Student: One methionine, on a helix of the target, faces several binder side chains at once. The target is a thioredoxin domain-containing protein from Phocaeicola, possibly just one domain of it.

Its sequence: MDITGKIEEVNQSDSLLLVVFYADWSPHCEWIEPLLHEFEKPVNIVRVNIESNRKVADAYEIEIAPSFVLQRKGKMLWEKTGEVFPGELRDVIEMFKN

The starting minibinder: MSKEEKRRKKRLDRRLLRLAAKYGLEGFRLYKENKDKNAAEYVDEKFDEYIEEFFEEFDEILEEYGAEIDEESQEIIEDFLEMMDQFKEKFR

Predicted complex (target, then binder):
């Protein structure tokens, strides 16, 4: 299933979706995977390479990697451009999970 | 509406959403830091301050964009206020 299809599938549910935009050329993206590991079970995560998935990145108006969008049922709840602290991501996910 | 106006409107709405999330997180953290304390009056005062600051900045952003409240910005306000109220209710 492609990235657009996965996003649409999650959007049909009440589940939280974290969309993470990354680029192979960005040194700020090197430790995204360890950061995301904590959240793999409580949140659906979709990873978008902004170079190979330009149409998706453009639809979200993403210009800088890394970038983060938290959404539910297609509605954006929170976004962050650039790096995030683990505590910030944990707080925002906990805040919207209920 | 022109393509340029639609893009400007999207940027405005995203900026207002970021503002609501900023103060929502402050309220959420206030709740977490004080839920095991006898601090209800202090917490209520801080929630009121955050809500006031939200509206002050909200109005500044609208003025910067030359915009008025519309359906999308009203929904952001309503969602924010509901979220803050839910945090306060969890203390009780």
């Amino acid at each position: 299933m492609d990235i657009t299809g996965k996003i649409e599938e999650v959007n049909q549910s009440d589940s939280l979706l974290l969309v993470v935009f990354y680029a192979d050329w960005s040194p700020h993206c090197e430790w995204i995977e360890p950061l995301l590991h904590e959240f793999e079970k409580p949140v659906n995560i979709v990873r978008v390479n902004i170079e190979s998935n330009r149409k998706v990145a453009d639809a979200y108006e993403i210009e800088i990697a890394p970038s983060f969008v938290l959404q539910r049922k297609g509605k954006m709840l929170w976004e962050k451009t650039g790096e995030v602290f683990p505590g910030e991501l944990r707080d925002v996910i906990e805040m919207f999970k209920n | 509406m022109s393509k340029e106006e639609k893009r400007r409107k999207k940027r405005l709405d995203r900026r207002l959403l970021r503002l609501a999330a900023k103060y929502g997180l402050e309220g959420f953290r206030l709740y977490k830091e004080n839920k095991d304390k006898n601090a209800a009056e202090y917490v209520d005062e801080k929630f009121d301050e955050y809500i006031e600051e939200f509206f002050e900045e909200f109005d500044e952003i609208l003025e910067e964009y030359g915009a008025e409240i519309d359906e999308e910005s009203q929904e952001i306000i309503e969602d924010f206020l509901e979220m803050m109220d839910q945090f306060k209710e969890k203390f009780r």

Tutor: That is the target's Met95. All structures and binding effects here are computed, not measured in a laboratory.

Student: The first trial pairs Arg14→Glu and Leu25→Glu in binder helix 1. Arg14 bonds to the target's Tyr60 backbone and Glu79; Leu25 rests against its Asp91, Val92 and Met95. Is affinity intact?

Tutor: No, predicted affinity drops sharply, and no reliable pose emerges. Both mutations put negative charge near target acids, so either could be responsible.

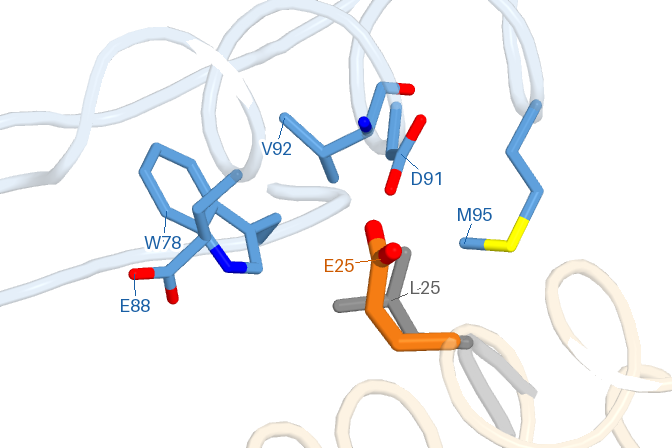
Leu25→Glu overlaid on the earlier pose near Asp91, Val92 and Met95, with the old side chain gray, the new orange and target residues blue. Only one of the repeated predictions is pictured each time, with dashes for its possible hydrogen bonds; the text follows the consensus of the predictions, so the two can differ.

Student: Phe28, in helix 1, lies against the target's Glu94 and Met95. Which direction does binding move with Phe28→Trp?

Tutor: Nowhere; the prediction stays flat. The larger ring also reaches the target's Asp91, while binder Lys10 packs less against target Glu61. There seems to be room, but no reward.

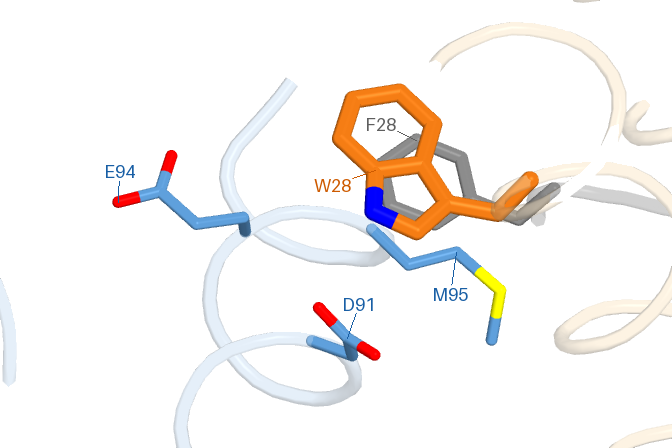
Phe28→Trp beside the target's Asp91, Glu94 and Met95.

Student: Is Arg14→Pro, replacing that partner of the target's Tyr60 and Glu79, an improvement or a regression?

Tutor: A large predicted regression, with no dependable pose. Proline can strain a helix and, like glutamate, probably cannot replace arginine's bonds.

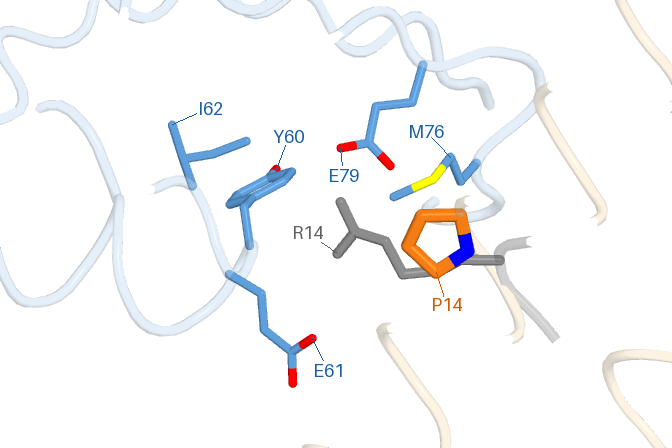
Arg14→Pro near the target's Tyr60, Glu61 and Glu79.

Student: Arg18, in helix 1, packs against the target's Glu79 and forms a salt bridge with it. With Arg18→Gln, does the binder hold on differently?

Tutor: Not really, in the model. Glutamine keeps the packing and hydrogen-bonds to that glutamate, so the charge seems dispensable.

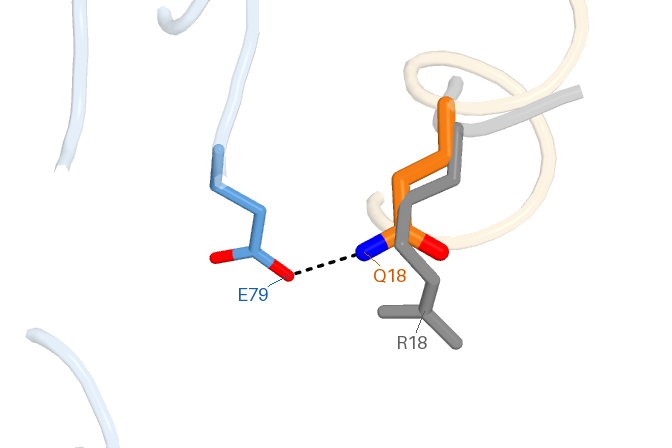
Arg18→Gln beside the target's Glu79.

Student: Lys10, in helix 1, pairs with the target's Glu61; Met83, in helix 3, touches its Met95 and Phe96. Do Lys10→Tyr and Met83→Phe together preserve affinity?

Tutor: No, predicted affinity falls and the pose becomes uncertain. Lost charge or added bulk could explain it; this trial cannot separate them.

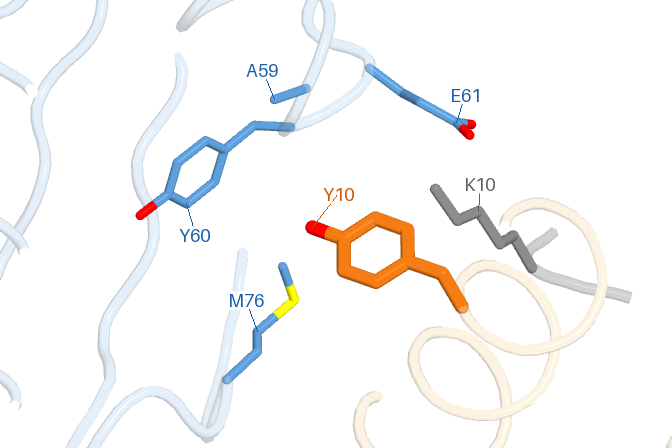
Lys10→Tyr near the target's Ala59, Tyr60 and Glu61.

Student: Which way does binding go with Lys10→Arg and Asp79→Glu? The binder's Lys10 bridges to target Glu61, and its Asp79, in helix 3, to target Lys75.

Tutor: The prediction stays level. Arginine keeps the first bridge, the new glutamate only grazes Lys75, and binder Arg14 gains contact with target Met76. The second bridge may matter little.

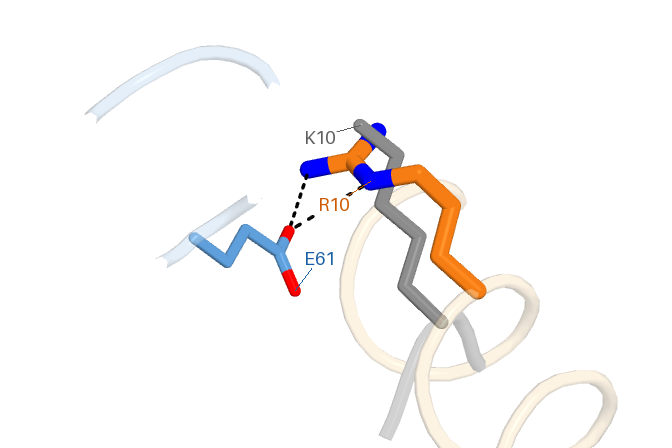
Lys10→Arg beside the target's Glu61.

Student: Does Phe28→His, at the ring touching the target's Glu94 and Met95, improve on the incumbent, our best design so far?

Tutor: No, it is a predicted regression. Both contacts persist, though binder Lys32 loses its bridge to target Asp91. A smaller, more polar ring probably covers methionine less well than phenylalanine or tryptophan.

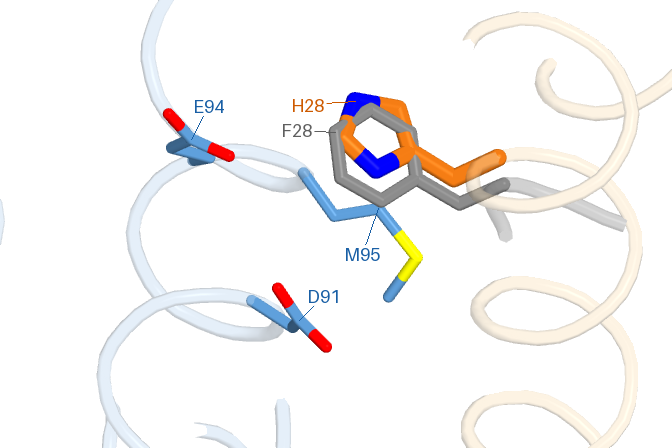
Phe28→His beside the target's Asp91, Glu94 and Met95.

Student: Lys32, in helix 1, bridges to the target's Asp91 and Glu94. Does Lys32→Tyr change the hold?

Tutor: Yes, the modelled hold is far weaker, without a trustworthy pose. Two neighboring acids likely favor a flexible positive side chain over a neutral ring.

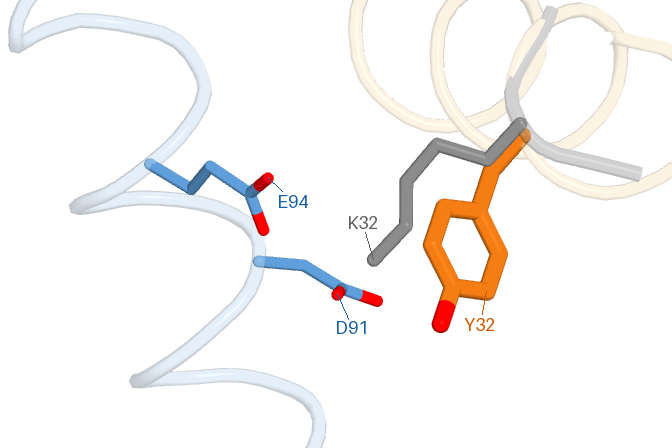
Lys32→Tyr overlaid on the earlier pose near the target's Asp91 and Glu94.

Student: Arg18 meets the target's Glu79, and Phe28 its Glu94 and Met95. Does affinity survive Arg18→Asn with Phe28→Trp?

Tutor: Yes, predicted affinity is intact. Asparagine hydrogen-bonds to Glu79's backbone, and tryptophan keeps the ring's contacts. Binder Arg14 gains target Met76, while Leu25 loses target Val92 and Lys32 loses target Asp91. These shifts may cancel.

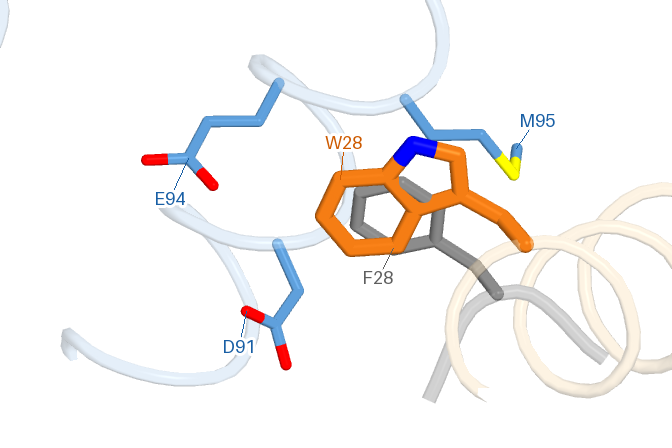
Phe28→Trp near the target's Asp91, Glu94 and Met95.

Student: Leu25 covers the target's Asp91, Val92 and Met95; Lys32 pairs with its Asp91 and Glu94. Where do Leu25→Thr and Lys32→Arg take binding?

Tutor: Downward, in the prediction. Threonine no longer reaches Asp91, and arginine bridges only to Asp91. Either loss could matter.

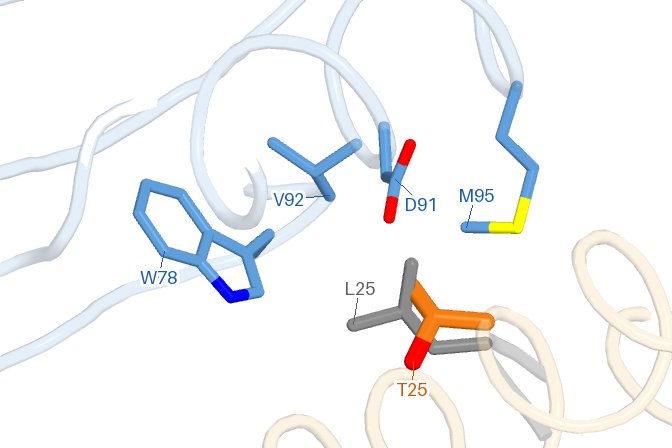
Leu25→Thr near the target's Trp78, Asp91, Val92 and Met95.

Student: Gly24, in helix 1, hardly meets the target's Met95. Is Gly24→Ala an improvement or a regression?

Tutor: A predicted improvement, and it becomes the incumbent. The added methyl packs against Met95, probably filling a gap, and alanine also favors a helix more than glycine does.

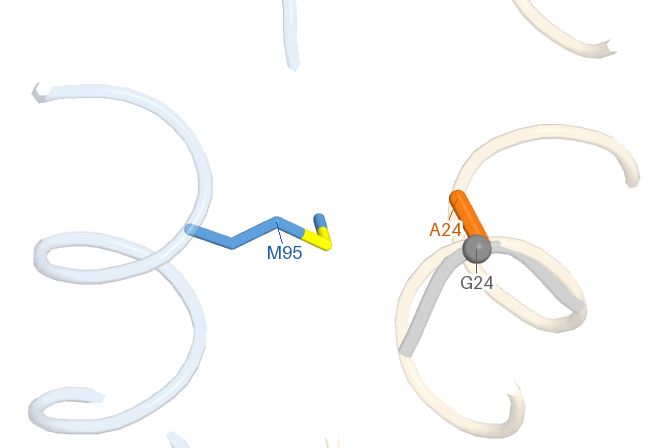
Gly24→Ala beside the target's Met95.

Student: Phe87, in helix 3, also leans on the target's Met95. Does Phe87→Tyr alter the grip?

Tutor: Yes, the computed grip weakens. The ring still touches Met95, so contacts don't explain it; perhaps the hydroxyl is awkward in greasy surroundings.

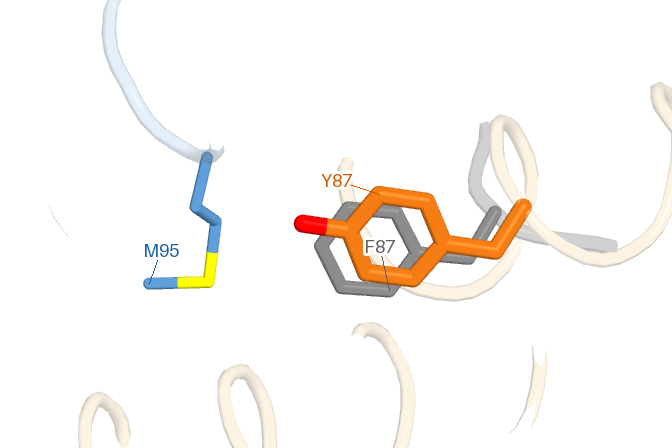
Phe87→Tyr beside the target's Met95.

Student: Arg18 pairs with the target's Glu79, while Lys22, also in helix 1, has no lasting contact. Do Arg18→Asn and Lys22→Glu leave affinity intact?

Tutor: Predicted affinity actually increases, and both join Ala24 in the incumbent. Asn18 packs on Glu79 and bonds to its backbone. Glu22 hydrogen-bonds to the target's Trp78, despite nearing its like-charged Glu88, and binder Arg14 gains target Met76. The new bonds may help, but neither mutation is tested alone.

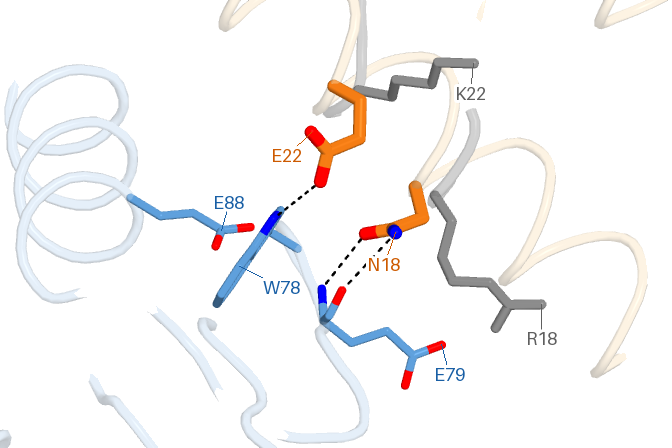
Arg18→Asn and Lys22→Glu near the target's Trp78, Glu79 and Glu88.

Student: Lys10 now only brushes the target's Ala59 and Glu61. Which direction does binding move with Lys10→Tyr alone?

Tutor: Steeply downward in the model, with no settled pose. Such faint contacts don't explain that. Since arginine is tolerated in an earlier pair, positive charge near Glu61 may matter, or the ring may fit poorly.

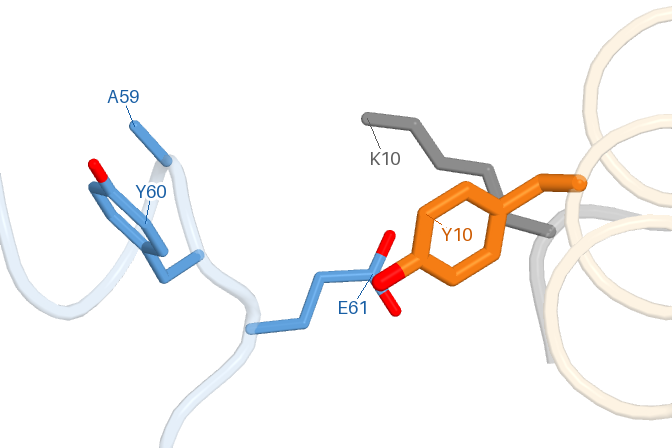
Lys10→Tyr beside the target's Ala59, Tyr60 and Glu61.

Student: Leu17, in helix 1, sits against the target's strand residues Met76 and Leu77. How does Leu17→Thr compare with the incumbent?

Tutor: It is a predicted improvement and is carried forward. The contacts are unchanged, leaving the reason open; a shorter side chain might sit more comfortably against the strand.

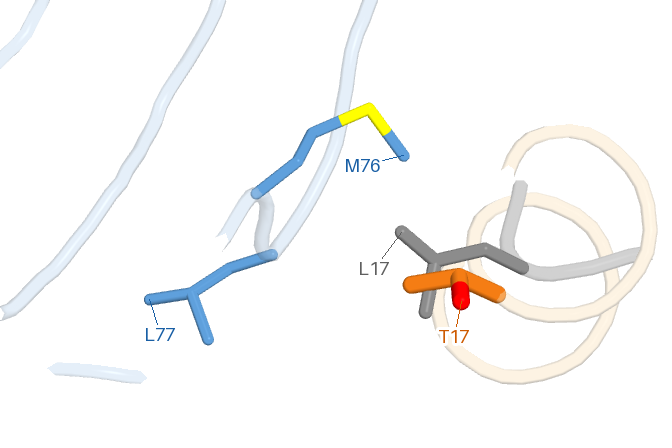
Leu17→Thr beside the target's Met76 and Leu77.

Student: Leu25 touches the target's Asp91, Val92 and Met95; Phe28 touches its Asp91, Glu94 and Met95. With Leu25→Phe and Phe28→Tyr, is the hold different?

Tutor: Yes, the binder is predicted to hold far less well. Phe25 keeps leucine's partners, and Tyr28 hydrogen-bonds to Glu94 but leaves Asp91. Binder Ala21 loses target Phe96, and Arg29 its bridge to target Asp91. Crowding is plausible, though neither mutation can be singled out.

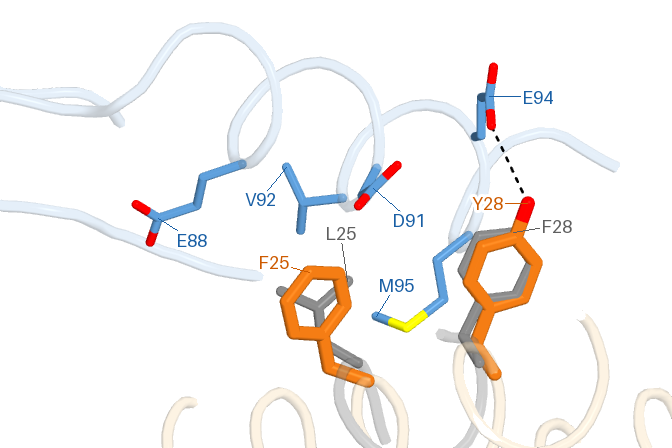
Leu25→Phe and Phe28→Tyr near the target's Asp91, Val92, Glu94 and Met95.

Student: Which design comes out best overall?

Tutor: The one carrying Leu17→Thr, Arg18→Asn, Lys22→Glu and Gly24→Ala. It is predicted to bind far better than the start, with a confidently modelled interface.

Its sequence: MSKEEKRRKKRLDRRLTNLAAEYALEGFRLYKENKDKNAAEYVDEKFDEYIEEFFEEFDEILEEYGAEIDEESQEIIEDFLEMMDQFKEKFR

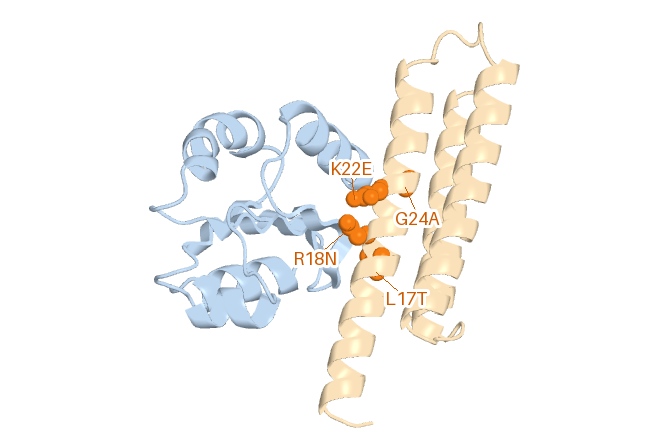
The whole final complex, with the target pale blue, the binder pale orange and side chains differing from the start as orange spheres.

Student: So what does this target want from a binder?

Tutor: The predictions favor snug, nonpolar packing around its Met95, supplied by the binder's Ala24, Leu25, Phe28, Met83 and Phe87, with Ala21 against the target's Trp78 and Phe96.

They favor positive charge around that patch: binder Arg29 and Lys32 for the target's Asp91 and Glu94, Arg14 for its Glu61, Glu79 and Tyr60 backbone, and Lys10 nearby. Binder Glu75 answers the target's Lys75. Along the target's strand, compact Thr17 and Asn18 fit well. Glu22 arrives with Asn18, but its bond to Trp78 does not persist in the final model.

On the binder, the predictions argue against proline at 14, tyrosine at 10, 32 or 87, and histidine at 28. Also avoid the pairings of glutamates at 14 and 25, Thr25 with Arg32, and Phe25 with Tyr28.